Target, the SCP domain-containing protein from Actinomycetes: MTTKVSTQSPPSTDEQIVEEVLAHINAARKAEGLAALQLDDDLSRASALHNKLMINGCGLSHQCSGEGDIGKRFSAQGVRWSSAGENIGFGSSGSSAAAMIKAANGLTDSMLAETPPNDGHRKNLLSKGFTRIGLSIVRDSKGVTWMTQDFVG
Starting nanobody, numbered straight along the chain shown rather than by an antibody scheme: QVQLVESGGGLVQAGGSLRLSCAASGLTGSIDAMGWFRQAPGKEREFVAAIMRGGTTYYADSVKGRFTISRDNSKNTQYLQMNSLKPEDTAVYYCAAQEYDPELGRPLSLYWGQGTQVTVSS
Every structure and every verdict on binding below was computed, and nothing was measured at the bench.

## Mutant 1: D32T with R106S

The first mutant paired D32T in CDR1 with R106S in CDR3, and its predicted affinity fell sharply. In the starting design, Asp32 hydrogen-bonded to the target's Ser92, including its backbone, while Arg106 lay against the target's Lys102 and Gly106 and formed a salt bridge with its Asp109. The model found no placement it could trust for either new residue. Serine has no charge to offer Asp109, which probably hurt, but the two edits could not be separated. The starting design remained the working design.

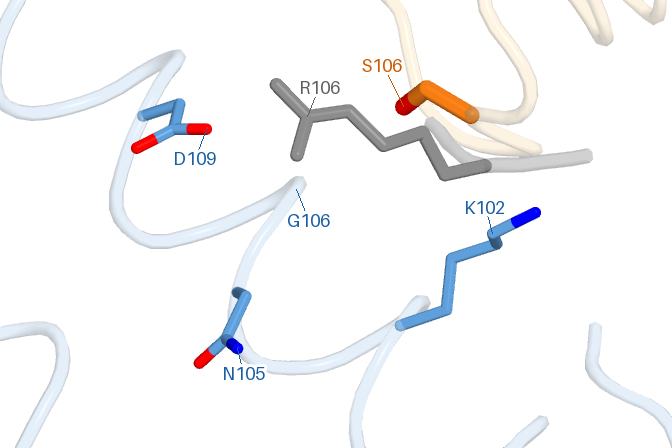
Close-up of R106S, with the old side chain in gray, the new one in orange, and the target's Lys102, Asn105, Gly106 and Asp109 in blue. Here and below, any dashes link polar atoms that lie close in one sampled model; only those that persist from model to model count as bonds in the text.

## Mutant 2: D32T with Y59F

D32T came next with Y59F, at the end of CDR2. Together they were predicted to diminish binding severely, and the working design stood. Thr32 only grazed the target's Ser92, where Asp32 had hydrogen-bonded. Residue 59 touched the target's Gly57 lightly both before and after, so its contacts offered little explanation. The lost hydrogen bonding at Ser92 is the likelier cause, though the pairing leaves that unproven.

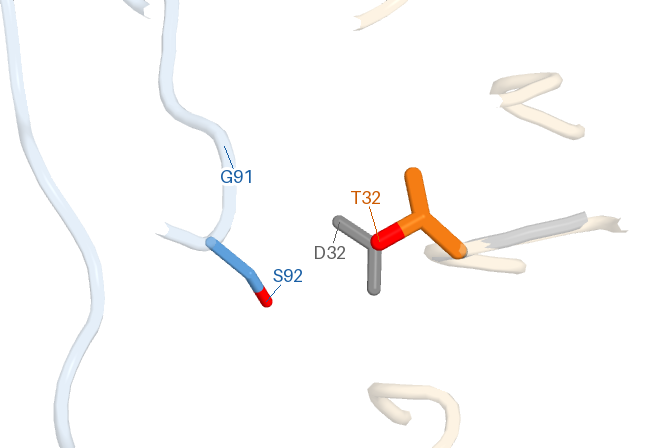
Close-up of D32T beside the target's Gly91 and Ser92.

## Mutant 3: Y58K with P107V

This mutant joined Y58K in CDR2 to P107V in CDR3, and predicted affinity dropped a long way. Tyr58 had hydrogen-bonded to the target's Asp140 and spread across Asp140, Lys142, Val144 and Trp146. Lys58 made a salt bridge with Asp140 but kept only Trp146 as a packing partner. Over in CDR3, Pro107 had rested on the target's Ala103 and Leu107, whereas Val107 met Gly91 instead. The new charge pair apparently did not repay the lost contact surface, with the share of each edit unknown. The working design was unchanged.

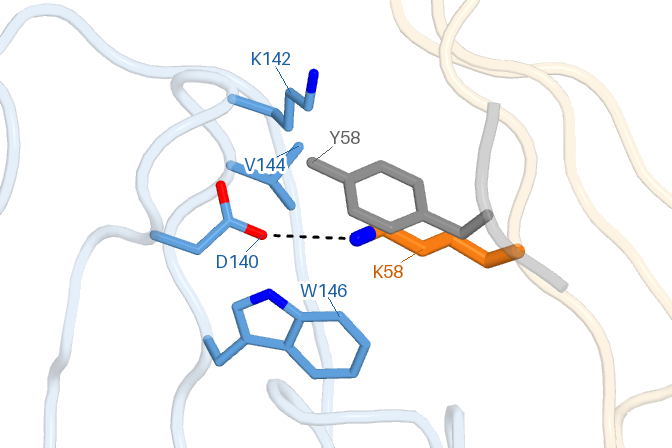
Close-up of Y58K with the target's Asp140, Lys142, Val144 and Trp146.

## Mutant 4: D32T with G105N

D32T was combined here with G105N in CDR3, and the pair was predicted to diminish binding by a wide margin. Thr32 held no lasting contact with the target, so the hydrogen bonds to Ser92 were gone. Asn105, like Gly105 before it, merely brushed the target's Lys102. Asparagine is polar but uncharged, so it could not form a charge pair with that lysine. The loss at Ser92 seems the more probable problem, and neither edit was kept.

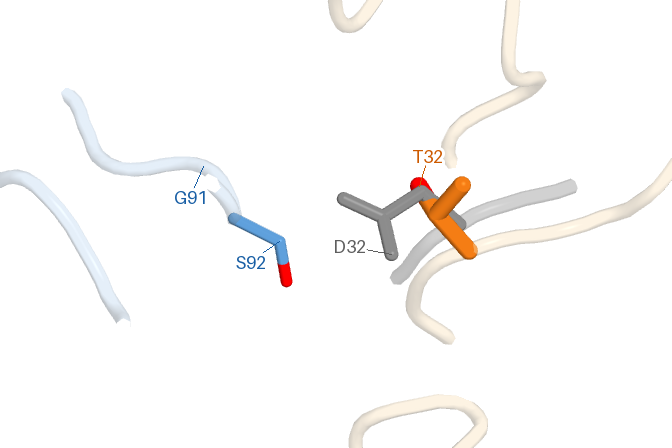
Close-up of D32T in this mutant, with the target's Gly91 and Ser92.

## Mutant 5: G105E

G105E, made alone, was predicted to boost binding plainly, and it became part of the working design. Gly105 had no side chain and only skimmed the target's Lys102. Glu105 formed a salt bridge with that lysine. Opposite charges attract, which is the natural reading of the gain, and no second edit clouds it.

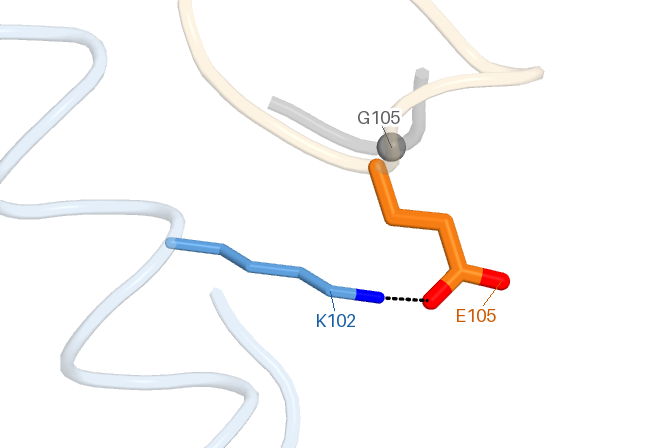
Close-up of G105E and the target's Lys102.

## Mutant 6: M52A with Y58S

Two CDR2 edits, M52A and Y58S, were made together, and predicted affinity collapsed. Met52 had packed against the target's Phe90, Gly91 and Val144. Tyr58 had hydrogen-bonded to Asp140 and covered Lys142, Val144 and Trp146. Neither replacement was placed with confidence. Both are much smaller, so lost contact surface is a reasonable inference, without showing which position mattered more. The working design kept Met52 and Tyr58.

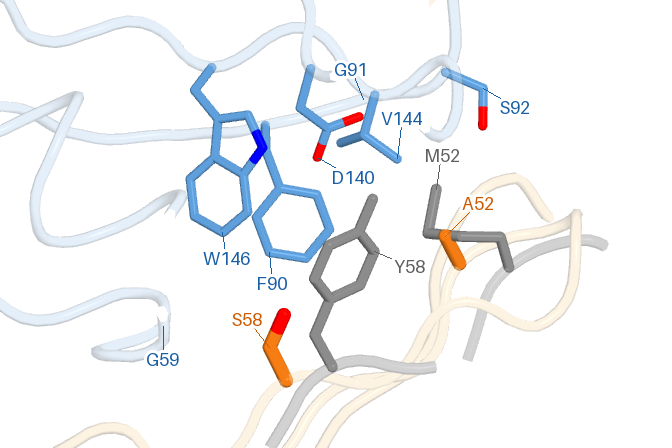
Close-up of Y58S and M52A near the target's Gly59, Phe90, Gly91, Ser92, Asp140, Val144 and Trp146.

## Mutant 7: A33F with M52Q

A33F in CDR1 and M52Q in CDR2 were together predicted to boost binding plainly, and both were carried forward. Ala33 had scarcely met the target's Phe90, while Phe33 packed on Phe90 and Val144. Gln52 gave up the methionine's packing on Phe90, Gly91 and Val144 for a hydrogen bond to Ser92. Elsewhere, the binder's Ser109 gained a backbone hydrogen bond to the target's Ser110. The larger aromatic side chain at 33 may have made up for the packing lost at 52, but the credit cannot be divided.

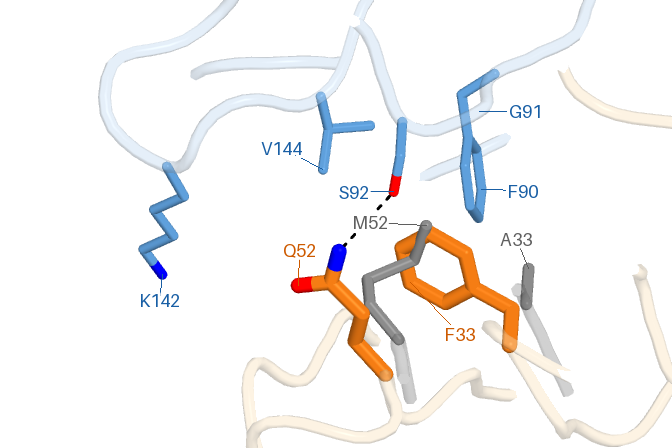
Close-up of M52Q and A33F with the target's Phe90, Gly91, Ser92, Lys142 and Val144.

## Mutant 8: F33Y with E105Y

F33Y and E105Y were tested together, and the predicted affinity fell steeply. Phe33 had packed on the target's Phe90 and Val144, and Glu105 had paired with Lys102. The model could not settle either tyrosine. E105Y removed the negative charge facing Lys102, a likely cost; what the added hydroxyl did at 33 stayed unresolved. The working design retained Phe33 and Glu105.

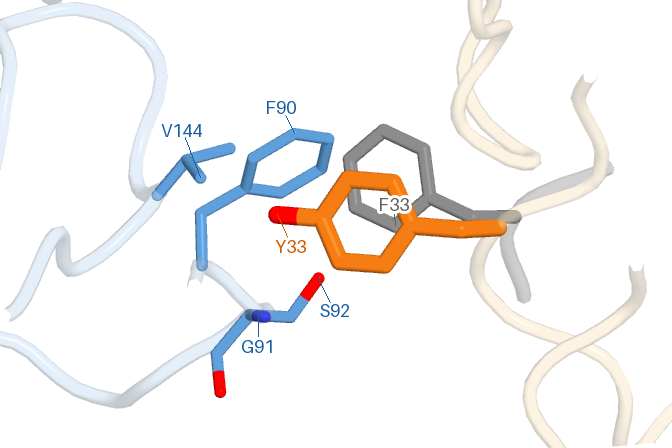
Close-up of F33Y, the variant laid onto the earlier design's pose, with the target's Phe90, Gly91, Ser92 and Val144.

## Mutant 9: Y100D with R106I

Y100D and R106I, both in CDR3, were jointly predicted to diminish binding severely. Tyr100 had packed on the target's Ser92; Asp100 found no stable partner. Ile106 still touched the target's Lys102 and reached Ala103, but had no charge for a salt bridge with Asp109. Further off, Tyr58 lost its hydrogen bond to Asp140, even as Glu105 gained contacts at Ser93 and Gly94. Losing both the aromatic ring and the positive charge plausibly explains the fall. Neither edit was adopted.

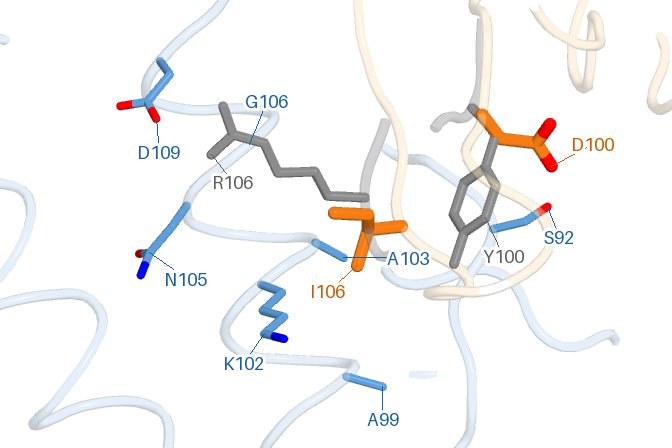
Close-up of R106I and Y100D with the target's Ser92, Ala99, Lys102, Ala103, Asn105, Gly106 and Asp109.

## Mutant 10: F33L

F33L was made alone, and predicted affinity fell sharply. Phe33 had packed on the target's Phe90 and Val144; Leu33 kept Phe90, lost Val144 and picked up Gly91. Changes also appeared at a distance: Glu105 lost its salt bridge with Lys102, and Ser109 lost its backbone hydrogen bond to Ser110. Leucine is greasy but lacks an aromatic ring, which may suit this spot less well. The local contacts alone hardly account for so large a drop. Phe33 stayed.

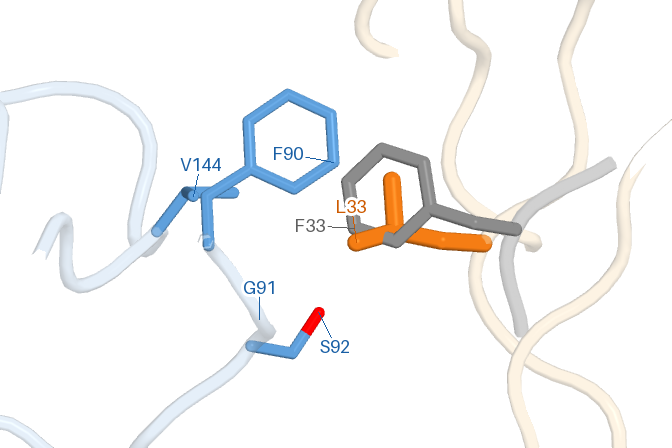
Close-up of F33L with the target's Phe90, Gly91, Ser92 and Val144.

## Mutant 11: Q52F with T56I

Q52F and T56I, both in CDR2, were together predicted to boost binding plainly, and the working design took up both. Gln52 had hydrogen-bonded to the target's Ser92. Phe52 dropped that bond and packed on Phe90, Gly91 and Val144. Residue 56 lay on Lys142 before and after. Asp32 regained a hydrogen bond to the backbone of Ser92, while Phe33 no longer touched Val144. More nonpolar surface against Phe90 and Val144 probably helped, though T56I may have contributed too.

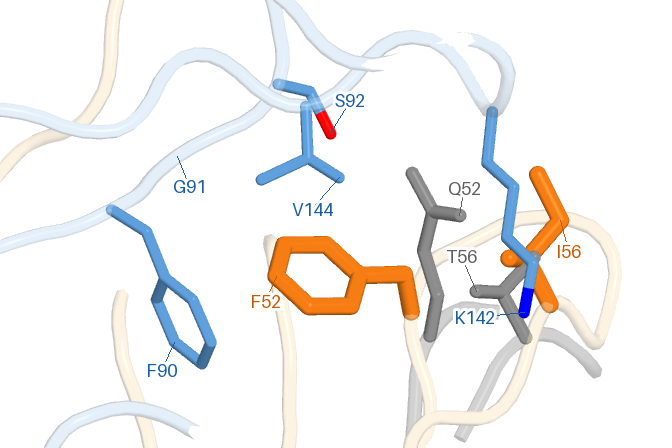
Close-up of Q52F and T56I with the target's Phe90, Gly91, Ser92, Lys142 and Val144.

## Mutant 12: F33I with R106Q

F33I was paired with R106Q, and the predicted loss of affinity was large. Ile33 still packed on the target's Phe90. Gln106 stayed against Lys102 and Gly106 and hydrogen-bonded to the backbone of Lys102, but the salt bridge with Asp109 was gone. Asp32 also lost its hydrogen bond to the backbone of Ser92. A neutral side chain at 106 seems a poor stand-in for arginine's charge, with F33I a possible accomplice. The working design was left alone.

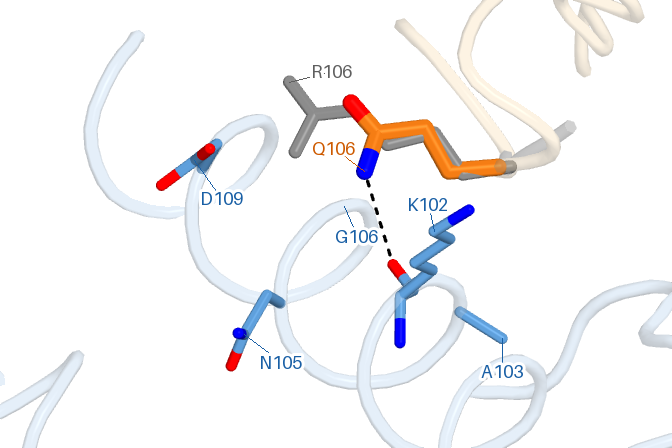
Close-up of R106Q with the target's Lys102, Ala103, Asn105, Gly106 and Asp109.

## Mutant 13: Q98L

Q98L, a lone CDR3 edit, was predicted to diminish binding plainly. The side chain of Gln98 had hydrogen-bonded to the backbone of the target's Phe90. Leu98 only grazed Phe90, Gly91 and Leu107. Leucine's side chain cannot hydrogen-bond, so the drop probably reflects that missing link. Some new packing by Asp32, Ala50 and Tyr58 did not offset it, and Gln98 was retained.

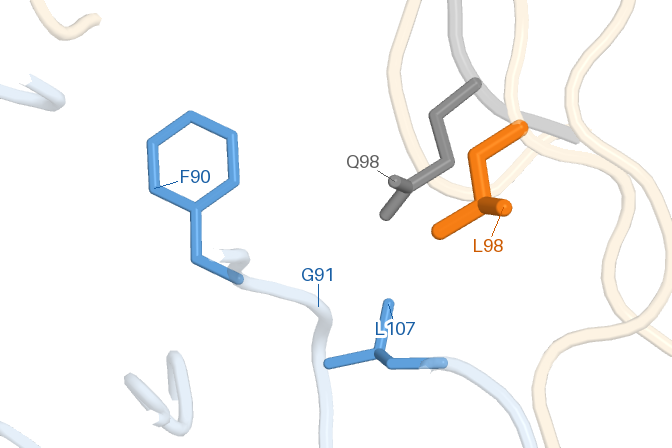
Close-up of Q98L with the target's Phe90, Gly91 and Leu107.

## Mutant 14: Y58A

With Y58A as the only edit, predicted affinity fell heavily. Tyr58 had hydrogen-bonded to the target's Asp140 and packed across Asp140, Lys142, Val144 and Trp146. Ala58 held no steady contact at all. The side chain was simply too small to replace that surface, by inference, and it had no hydroxyl for Asp140. New packing by Asp32 on Gly91 and Ser92 was no remedy. Tyr58 remained in the working design.

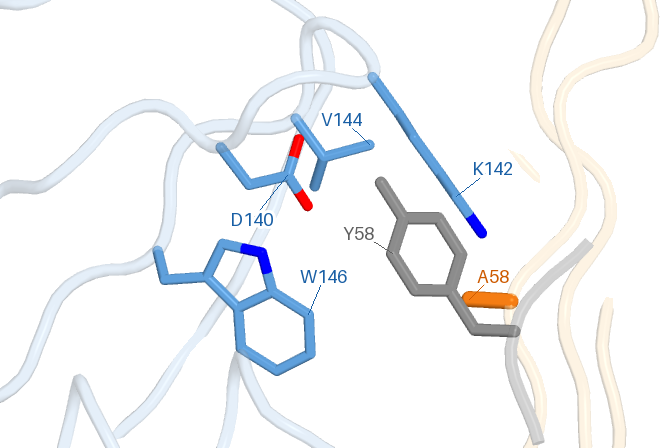
Close-up of Y58A with the target's Asp140, Lys142, Val144 and Trp146.

## Mutant 15: R53T with R106L

R53T in CDR2 and R106L in CDR3 were together predicted to diminish binding, plainly rather than drastically. Arg53 had only brushed the target's Ser92, and Thr53 made no lasting contact. Leu106 still packed on Lys102 but lost Gly106 and the salt bridge with Asp109. Backbone hydrogen bonds from the binder's Leu108 and Ser109 to the target's Ser110 appeared, yet did not rescue the mutant. The lost charge at 106 is the likelier cause, and both arginines stayed.

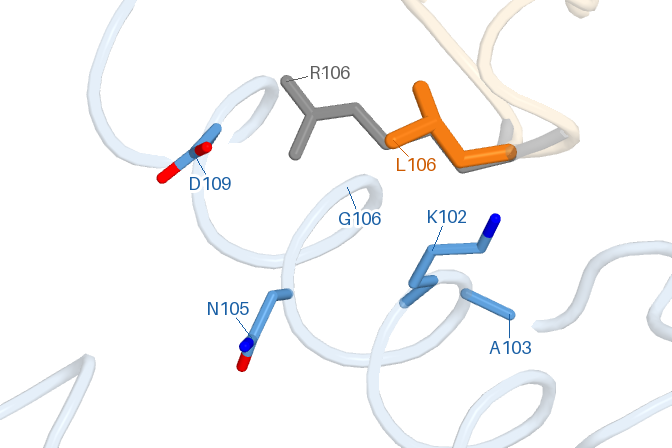
Close-up of R106L with the target's Lys102, Ala103, Asn105, Gly106 and Asp109.

## Mutant 16: F33L

F33L was made again, now beside Phe52 and Ile56, and predicted affinity fell plainly, though less drastically than in the earlier background. Leu33 still packed on the target's Phe90, as Phe33 had. Around it, Phe52 lost its own packing on Phe90, and Asp32 lost its hydrogen bond to the backbone of Ser92. An aromatic side chain may support these neighbors better than leucine does, but that is tentative. The working design kept Phe33.

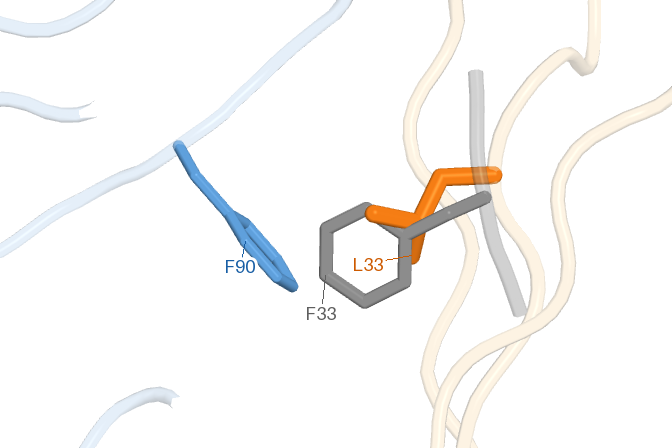
Close-up of F33L in this later background, with the target's Phe90.

## Mutant 17: Y100F

Y100F, made alone, left predicted affinity essentially unchanged, so the working design was not replaced. Tyr100 had packed on the target's Ser92, and Phe100 did the same. The two side chains differ by one hydroxyl, which evidently counted for little here in the model.

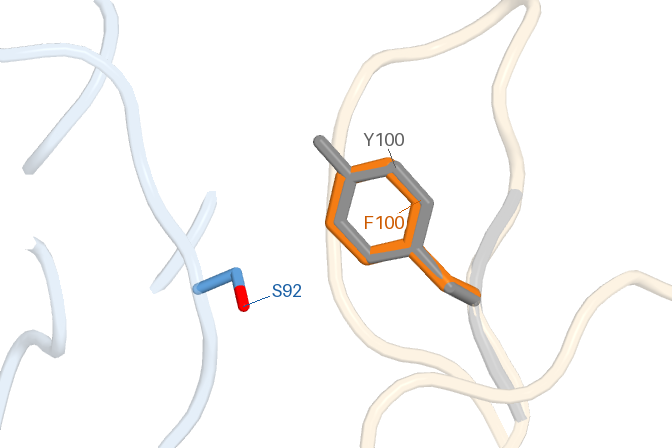
Close-up of Y100F and the target's Ser92.

## The final design

The best design overall was the one reached with Q52F and T56I. Relative to the start it carried A33F, M52F, T56I and G105E, and its predicted affinity was far higher, with a confidently modelled interface.

Final nanobody: QVQLVESGGGLVQAGGSLRLSCAASGLTGSIDFMGWFRQAPGKEREFVAAIFRGGITYYADSVKGRFTISRDNSKNTQYLQMNSLKPEDTAVYYCAAQEYDPELERPLSLYWGQGTQVTVSS

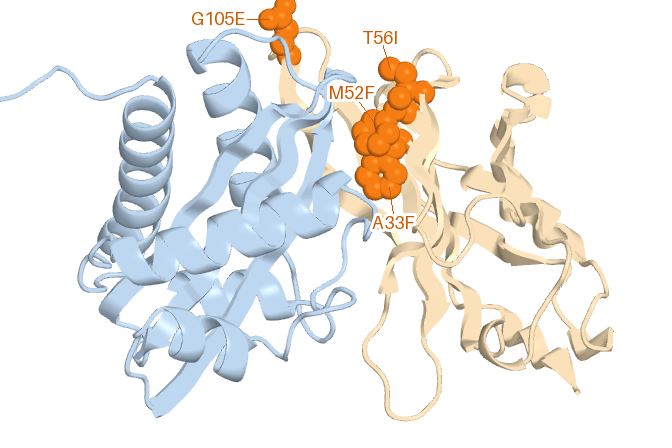
The whole final complex, with the target in pale blue, the binder in pale orange, and the side chains that differ from the start as orange spheres.

## What this target wants from a binder

The predictions favor tyrosine at binder position 58 above all. It serves the target's Asp140, Lys142, Val144 and Trp146 at once, and alanine alone there was costly; serine and lysine also fared badly, though in paired mutants. Around the target's Phe90, they favor phenylalanine at 33, where leucine lost ground in two backgrounds. Phenylalanine at 52 looks favorable too, but it arrived with isoleucine at 56, so their shares remain open.

Charge matters along the target's helix. Glutamate at 105 suits Lys102, a gain seen in isolation. Arginine at 106 suits Asp109: serine, isoleucine, glutamine and leucine all accompanied losses, though always beside another edit. At 98, the predictions favor a side chain that can hydrogen-bond to the backbone of Phe90, as glutamine does, over a greasy one.

Near the target's Ser92, aspartate at 32 is the safer choice, since threonine failed in every pairing tried but never alone. An aromatic ring at 100 appears sufficient, with or without its hydroxyl. What the predictions advise against is shrinking Tyr58, neutralizing the charges at 105 or 106, and assuming that one new contact will repay several lost ones.